Scientist: The target is the acyl carrier protein of the Act minimal polyketide synthase from Actinomycetes, with this sequence: MRLTQADLVRAIRAAAGDSELADLDGDILELRFDELGYDSLALLEVAATLRRTHGITVPEDAVVELGTPAELLRFVNEGVR

The starting binder is an antibody Fv: VH: EVQLVQSGAEVKKPGESLKISCKGSGYTSTIRRIGWVRQMPGKGLEWMGMIIALADFVYYSEKFKVQVTISADKSISTAYLQWSSLKASDTAMYYCARPKSSLSTELFYWGQGTLVTVSS VL: DIVMTQTPLSLSVTPGQPASISCRSSQSLLRGNGKTFLHWYLQKPGQSPQLLIYEASNRASGVPDRFSGSGSGTDFTLKISRVEAEDVGVYYCMQGLHNTGTFGQGTKVEIK

The two are predicted to dock like this:
Amino acid sequence: MRLTQADLVRAIRAAAGDSELADLDGDILELRFDELGYDSLALLEVAATLRRTHGITVPEDAVVELGTPAELLRFVNEGVR
Amino acid sequence: EVQLVQSGAEVKKPGESLKISCKGSGYTSTIRRIGWVRQMPGKGLEWMGMIIALADFVYYSEKFKVQVTISADKSISTAYLQWSSLKASDTAMYYCARPKSSLSTELFYWGQGTLVTVSS
Amino acid sequence: DIVMTQTPLSLSVTPGQPASISCRSSQSLLRGNGKTFLHWYLQKPGQSPQLLIYEASNRASGVPDRFSGSGSGTDFTLKISRVEAEDVGVYYCMQGLHNTGTFGQGTKVEIK
């Protein structure tokens, strides 16, 4: 099953809260996570949340190398293949 | 410590194909995010593109988007820059480089450069 | 595309004197997170480029404190408080906004 932007946004909100810098329901796919206000710790919490809610494993050393929601979604969805 | 080691100099003729490499190494090094920079003889630096190897995704400069292919083989920590048909104007030094992390855009680690000479 | 313009393109400096290089971008490089995606590099003769300043004002590891960066938005300055012989080379600004990059034309610094 492919992870959607809506799924990712729910995981971000659950793990790290809403963004103060952008509307997460808007056009954010190409915005960098640090432009959305999330640091590496927040991304690690998002990875943990995705594992819990969707059974998706994003290794800790990989999640810090994925700089945008688009990169993360592509990694997760291509890796499921 | 991250090191970027590029393949050796190339002398080619117009119309030939070429694929040059950039291998990441070091105790934690994996080719995750590698950019390519061109420097024509006597000229400045030109940003060509960056591959996000884990996402199999390439950000291209518009100028280079149709001229080169950027790819990676994660299993051997190697990124590639490839031409299907070289031109004399492709004669240049090519650097690979990467940021420290996905949350930064400065190019911190640099390869030693690969000189490509294309002449009749 | 973001255009990066450096001035001057060439600079000849007496050893021990200050030097200043300007970089202007066609768009603001400041993002909502407060970061400015402007970086400075030095390419010494015969060498690969090396990072000097990242995010407008932060010195990279190992860079002497005589190098400083300033500016915001669209106008940026690299300063060398006292130029030394080892500082010769070509200085480049680079924008790293929107997951792509653009270098300025470069500023050649020589000792006179």

How does it sit on the target?

Colleague: All the structures and binding effects here are computed, not measured. Numbering runs sequentially along each chain, and binder residues are marked VH or VL, so unmarked ones are the target's.

The site is largely acidic, and the binder meets it with positive charges. VH Arg32, VH Arg98 and VH Arg33 form salt bridges with target Asp61, Glu65 and Glu71, respectively, while VL Lys35 pairs with Asp34 and VL Arg31 with Glu35. CDR-H2 lies along the helix bearing Glu71 and Arg74, and CDR-H3 reaches toward target Arg32, Asp39 and Val64. This design is our first baseline.

Scientist: What does the first trial do, with VH leucine 103 to tryptophan and VL phenylalanine 37 to tyrosine?

Colleague: The modelled interaction gets much stronger, and both mutations enter the baseline. In CDR-H3, VH Leu103 touches Asp34 and Asp39. Tryptophan also reaches Phe33, Tyr38 and Leu43, and hydrogen bonds to the Val64 backbone. In CDR-L1, the phenylalanine only grazes Asp34 and Glu35, whereas tyrosine rests against target Arg32. The broad indole ring plausibly fills a partly hydrophobic patch, though the gain belongs to the pair.

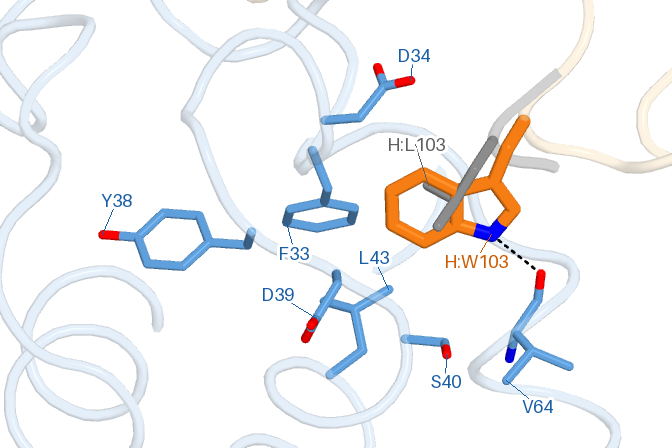
VH leucine 103 to tryptophan, with the old side chain gray, the new one orange, and target residues including Phe33, Tyr38 and Leu43 blue. Here and below, any dashes link polar atoms that lie close in one sampled model; some don't hold up in repeat predictions, and the text doesn't count them.

Scientist: What about VH phenylalanine 57 to lysine with VL leucine 97 to tyrosine?

Colleague: That variant is predicted to bind more weakly, so the baseline stays. VH Lys57, in CDR-H2, keeps the ring's contacts with Ala70, Glu71 and Arg74 and adds a salt bridge to Glu30. However, neighbouring VH Asp56 loses its bridge to Arg74 and sits near the like-charged Glu78, which may outweigh the new pairing. VL position 97 hardly meets the target either way.

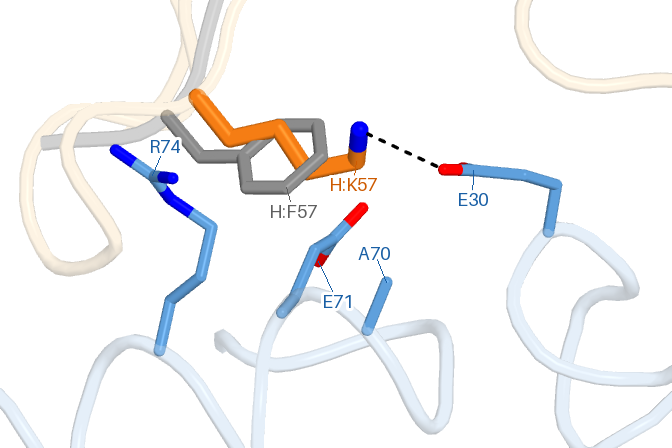
VH phenylalanine 57 to lysine, with target Glu30, Ala70, Glu71 and Arg74.

Scientist: And VH arginine 33 to tyrosine, VH alanine 55 to glutamate and VH serine 102 to methionine?

Colleague: The modelled interaction gets far weaker, and none is kept. The variant cannot be placed reliably, so only the old contacts offer clues. VH Arg33 holds Glu71 and the Glu65 backbone, VH Ala55 lies against Glu71, and VH Ser102 bonds to the Val64 backbone. Removing a salt bridge, putting acid beside acid and crowding a backbone could each contribute.

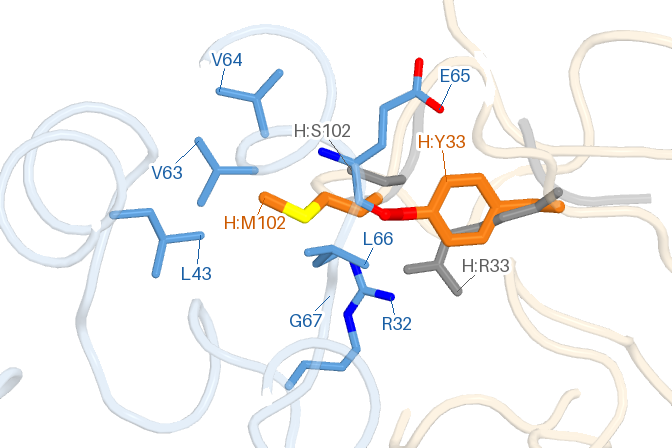
VH serine 102 to methionine and VH arginine 33 to tyrosine, with target residues including Val64, Glu65 and Leu66.

Scientist: How does VH isoleucine 52 to valine fare alone?

Colleague: It is predicted to bind more tightly and becomes the baseline. This CDR-H2 side chain touches Glu71 before and after, while VH Ser102 switches its hydrogen bond from the Val64 backbone to Glu65. Trimming a methyl group may let the loops settle better, but the contacts give no clear explanation.

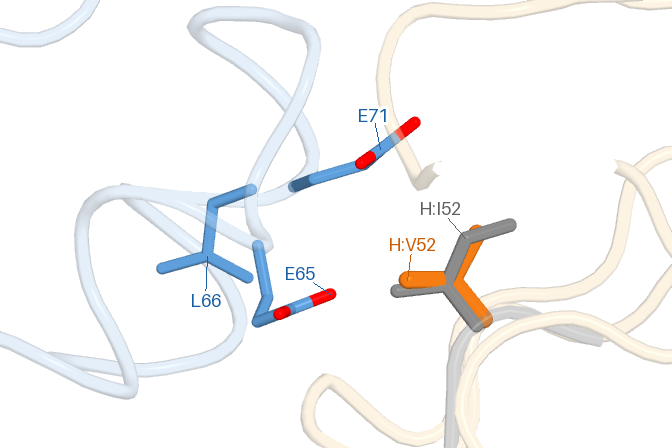
VH isoleucine 52 to valine, with target Glu65, Leu66 and Glu71.

Scientist: What comes of VH phenylalanine 57 to methionine, VH serine 102 to glycine and VL glycine 96 to threonine?

Colleague: Together they make the modelled interaction stronger, and all are carried forward. VH Met57 covers Ala70, Glu71 and Arg74 as the ring does. VH Gly102 trades serine's bond to Glu65 for backbone hydrogen bonds with target Arg32 and Val64. Next door, VH Trp103 gains contact with Ser40 and Val64 and bonds to the Val63 backbone. VL position 96 has no lasting contact in either form. Glycine may let CDR-H3 nestle closer, but this trial doesn't isolate it.

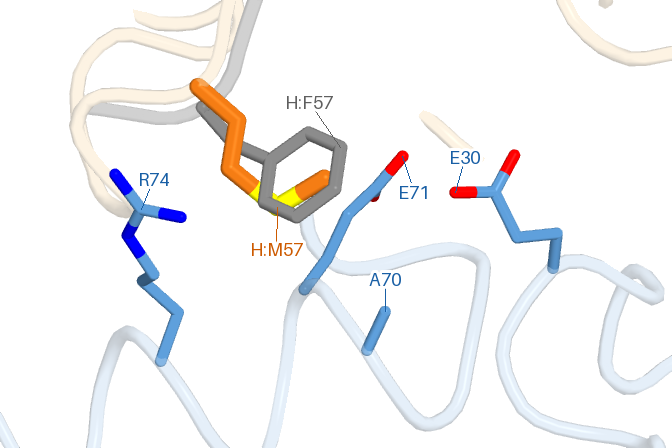
VH phenylalanine 57 to methionine, with target Glu30, Ala70, Glu71 and Arg74.

Scientist: What about VH tyrosine 59 to leucine with VL asparagine 33 to glutamate?

Colleague: The pair is predicted to bind much more weakly and is dropped. In CDR-H2, VH Tyr59 touches and hydrogen bonds to Glu71; leucine has no hydroxyl and merely brushes Glu30. In CDR-L1, VL Asn33 bonds to the Asp34 backbone and lies against Asp34 and Glu35. Glutamate finds no stable partner, perhaps repelled by those acids, and VL Arg31 loses its salt bridge too.

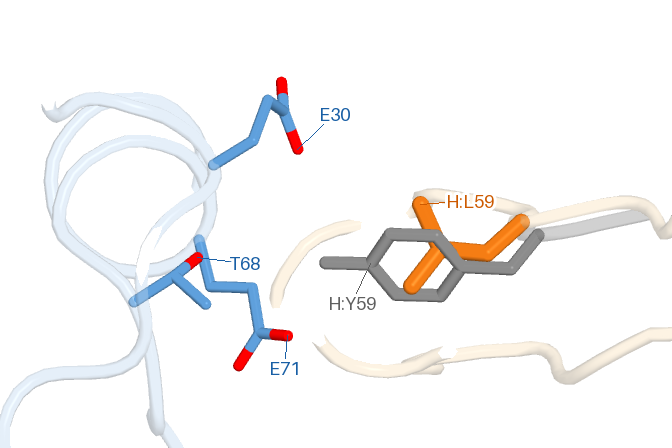
VH tyrosine 59 to leucine, with target Glu30, Thr68 and Glu71.

Scientist: And VH alanine 55 to valine with VL arginine 31 to histidine?

Colleague: The modelled interaction gets weaker, so neither stays. In CDR-H2, valine keeps alanine's contacts with Glu71 and Arg74 and adds Phe75. Histidine touches Glu35 but, being mostly neutral, lacks arginine's salt bridge. The lost charge or the added bulk could be responsible.

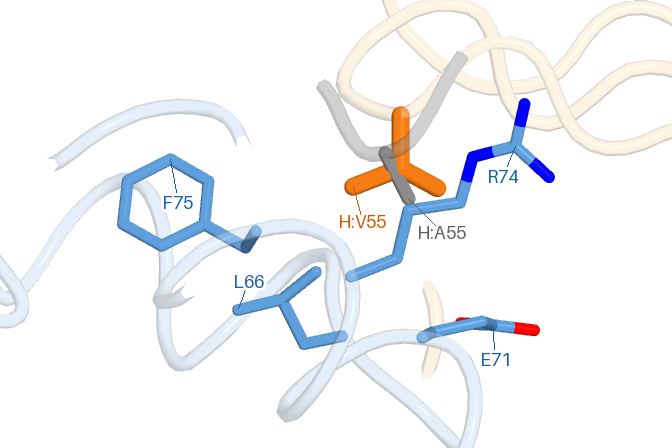
VH alanine 55 to valine, with target Leu66, Glu71, Arg74 and Phe75.

Scientist: What happens with VH alanine 55 to aspartate and VL asparagine 33 to serine?

Colleague: This design is predicted to bind far more weakly, and the baseline holds. Aspartate also reaches Phe75, but it puts a negative charge against Glu71, and VH Asp56 loses its backbone bond to Arg74. The shorter serine gives up asparagine's bond to the Asp34 backbone and only skims that region. Both changes may cost something.

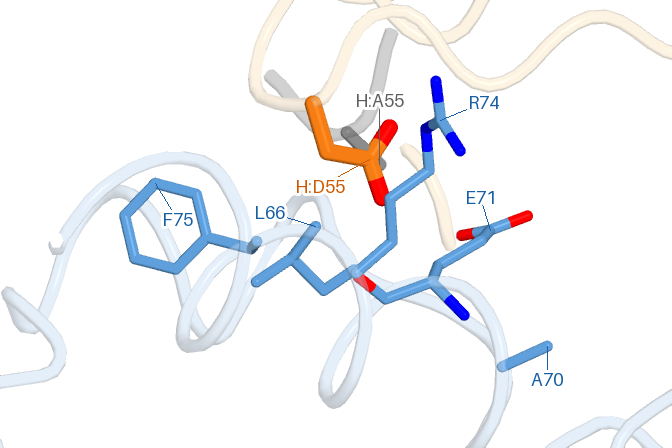
VH alanine 55 to aspartate, with target residues including Glu71, Arg74 and Phe75.

Scientist: How about VH leucine 54 to phenylalanine with VH glycine 102 to asparagine?

Colleague: They weaken the modelled interaction and are set aside. The CDR-H2 phenylalanine meets Ala62, Glu65 and Phe75, just as leucine does. Asparagine still bonds to the Val64 backbone, but glycine's bond to target Arg32 disappears, and VH Trp103 loses its hold on Val63 and Val64. That fits a side chain at VH position 102 displacing the tryptophan, without proving it.

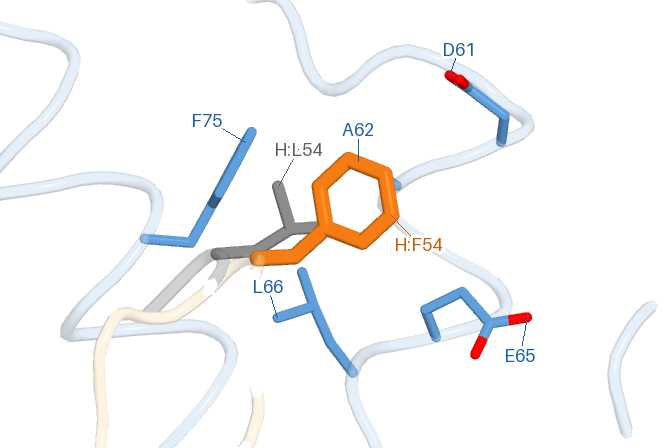
VH leucine 54 to phenylalanine, with target residues including Ala62, Glu65 and Phe75.

Scientist: What does VL glycine 32 to valine do?

Colleague: Predicted binding is about the same, so glycine stays. Valine rests on Leu21, which glycine scarcely reaches, and VL Asn33 shifts its bond from the backbone of Asp34 to the side chain. The extra hydrophobic contact appears to add little.

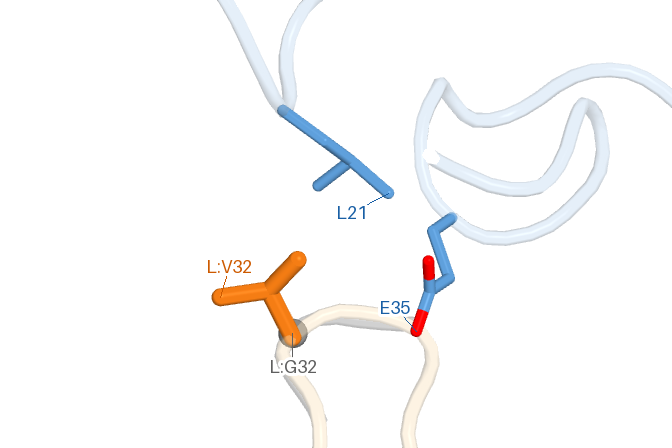
VL glycine 32 to valine, with target Leu21 and Glu35.

Scientist: And VH alanine 55 to isoleucine, VH methionine 57 to lysine and VH tryptophan 103 to glutamine?

Colleague: The modelled interaction gets much weaker, and the baseline stands. Glutamine bonds to the Val64 and Leu66 backbones but leaves the tryptophan's patch, including Phe33, Tyr38 and Leu43, uncovered. Lysine pairs with Glu30 while giving up methionine's helix contacts, and isoleucine adds Phe75 to alanine's. The new polar bonds probably cannot replace so much buried surface.

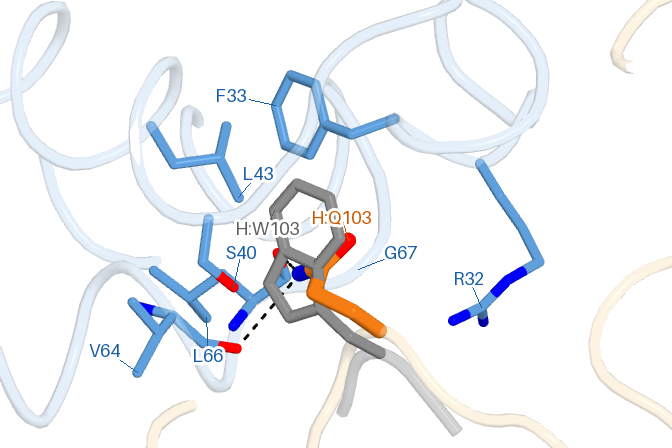
VH tryptophan 103 to glutamine, with target residues including Phe33, Leu43, Val64 and Leu66.

Scientist: What about VH serine 101 to phenylalanine, VH glycine 102 to phenylalanine and VL asparagine 33 to aspartate?

Colleague: That combination is predicted to bind far more weakly and is not kept. No dependable bound structure emerges. In the baseline, VH Ser101 grazes Val64 and Glu65, and VH Gly102 lies backbone to backbone with Val64, so large rings may not fit. The aspartate would also bring negative charge toward Asp34 and Glu35.

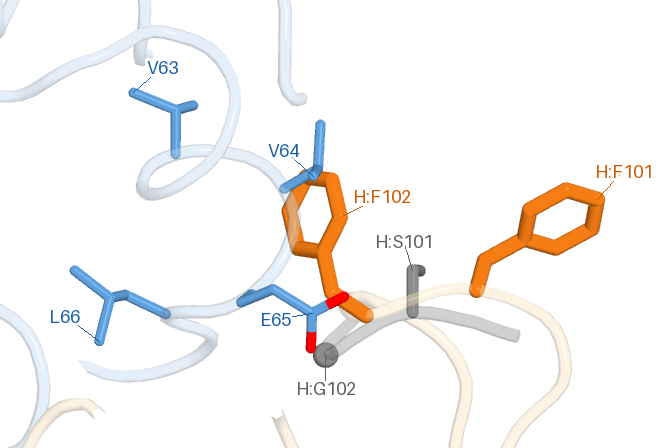
VH glycine 102 to phenylalanine and VH serine 101 to phenylalanine, laid onto the baseline's pose, with target Val63, Val64, Glu65 and Leu66.

Scientist: How does VL arginine 31 to lysine compare?

Colleague: The modelled interaction is essentially unchanged, and arginine remains. Lysine preserves the salt bridge to Glu35, suggesting that either long, positive side chain serves here.

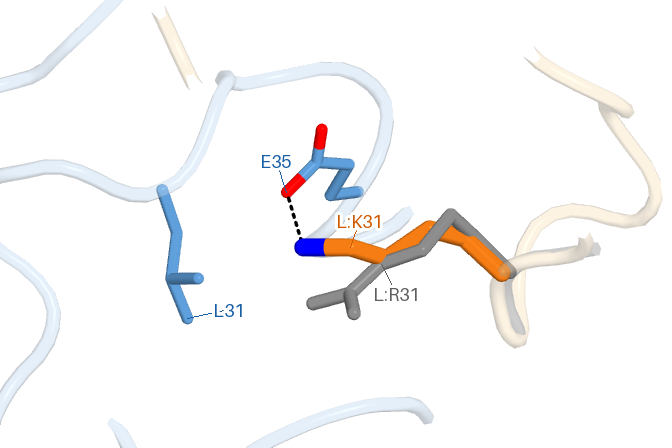
VL arginine 31 to lysine, with target Leu31 and Glu35.

Scientist: And VL asparagine 33 to arginine?

Colleague: It is predicted to bind more weakly, so asparagine stays. Arginine reaches to Gly37 and bonds to its backbone, abandoning Asp34 and Glu35. VL Arg31 loses its salt bridge, and VL Lys35 ends up near the like-charged target Arg32. Even beside acids, a positive charge seems not to compensate for a poorer fit.

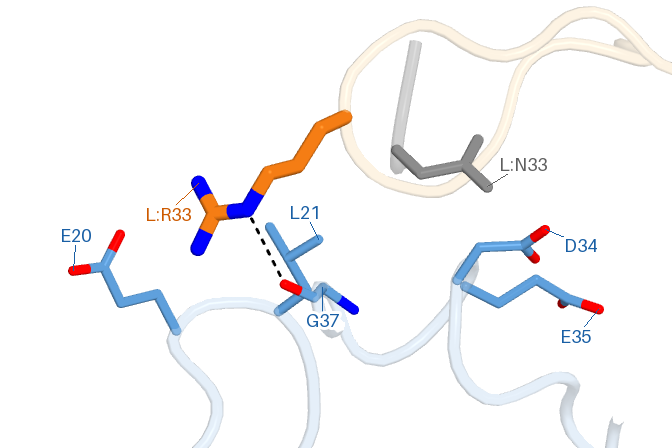
VL asparagine 33 to arginine, with target residues including Asp34, Glu35 and Gly37.

Scientist: What about VH threonine 105 to aspartate?

Colleague: Predicted binding stays about level, and the baseline keeps threonine. At this CDR-H3 position, simple contact with target Arg32 becomes a salt bridge. The cost of stripping water from the charges may cancel the attraction.

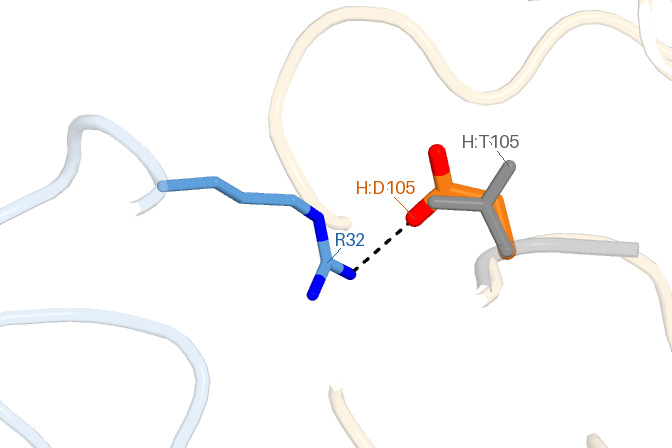
VH threonine 105 to aspartate, with target Arg32.

Scientist: And VH tryptophan 103 to asparagine with VL tyrosine 37 to lysine?

Colleague: The modelled interaction gets far weaker, and neither is adopted. Asparagine only brushes the surface that tryptophan covers, and VH Gly102 loses its bond to Val64. Lysine makes no steady contact where tyrosine has light ones, and VL Lys35 loses its bridge to Asp34. Removing the indole is a likely cause, though it never changes alone.

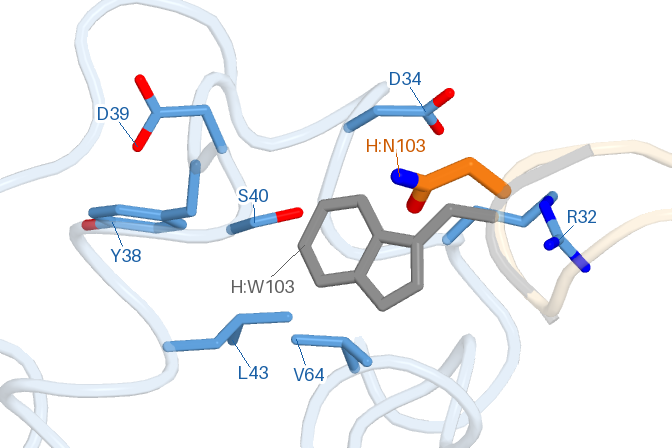
VH tryptophan 103 to asparagine, with target residues including Asp34, Tyr38, Leu43 and Val64.

Scientist: Which design is best overall?

Colleague: The baseline set in the fifth trial, which is predicted to bind much more tightly than the start, with a confidently modelled interface. It carries VH Val52, VH Met57, VH Gly102, VH Trp103, VL Tyr37 and VL Thr96: VH: EVQLVQSGAEVKKPGESLKISCKGSGYTSTIRRIGWVRQMPGKGLEWMGMIVALADMVYYSEKFKVQVTISADKSISTAYLQWSSLKASDTAMYYCARPKSGWSTELFYWGQGTLVTVSS VL: DIVMTQTPLSLSVTPGQPASISCRSSQSLLRGNGKTYLHWYLQKPGQSPQLLIYEASNRASGVPDRFSGSGSGTDFTLKISRVEAEDVGVYYCMQTLHNTGTFGQGTKVEIK

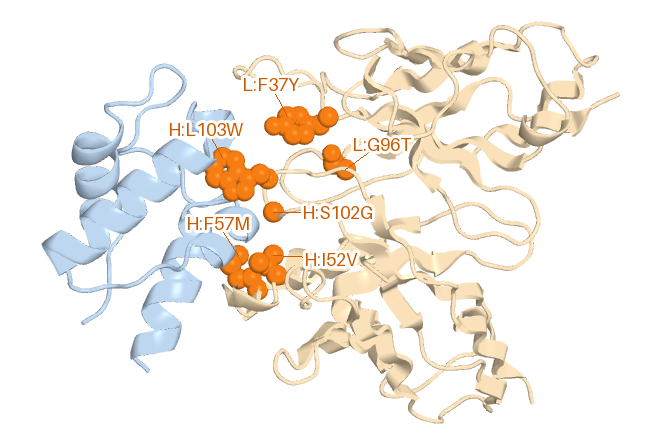
The whole final complex, with the target pale blue, the binder pale orange, and side chains that differ from the start as orange spheres.

Scientist: So what does this target want from a binder?

Colleague: The predictions favor a large aromatic at VH position 103, with tryptophan covering Phe33, Tyr38 and Leu43, and glycine beside it at VH position 102. Along the Glu71 helix they favor compact VH Val52 and VH Ala55, nonpolar VH Leu54 and VH Met57, and hydrogen-bonding VH Tyr59. The surrounding acids pair with the VH arginines at 32, 33 and 98, VL Lys35, and arginine or lysine at VL position 31, while neutral VL Asn33 fits against Asp34.

They disfavor designs with small or polar replacements for the tryptophan, bulk at VH position 102, lysine at VH position 57, acids at VH position 55, and acids or arginine at VL position 33. Most of these preferences come from combined mutations, so individual effects remain uncertain. An extra salt bridge or contact is not enough by itself to strengthen predicted binding.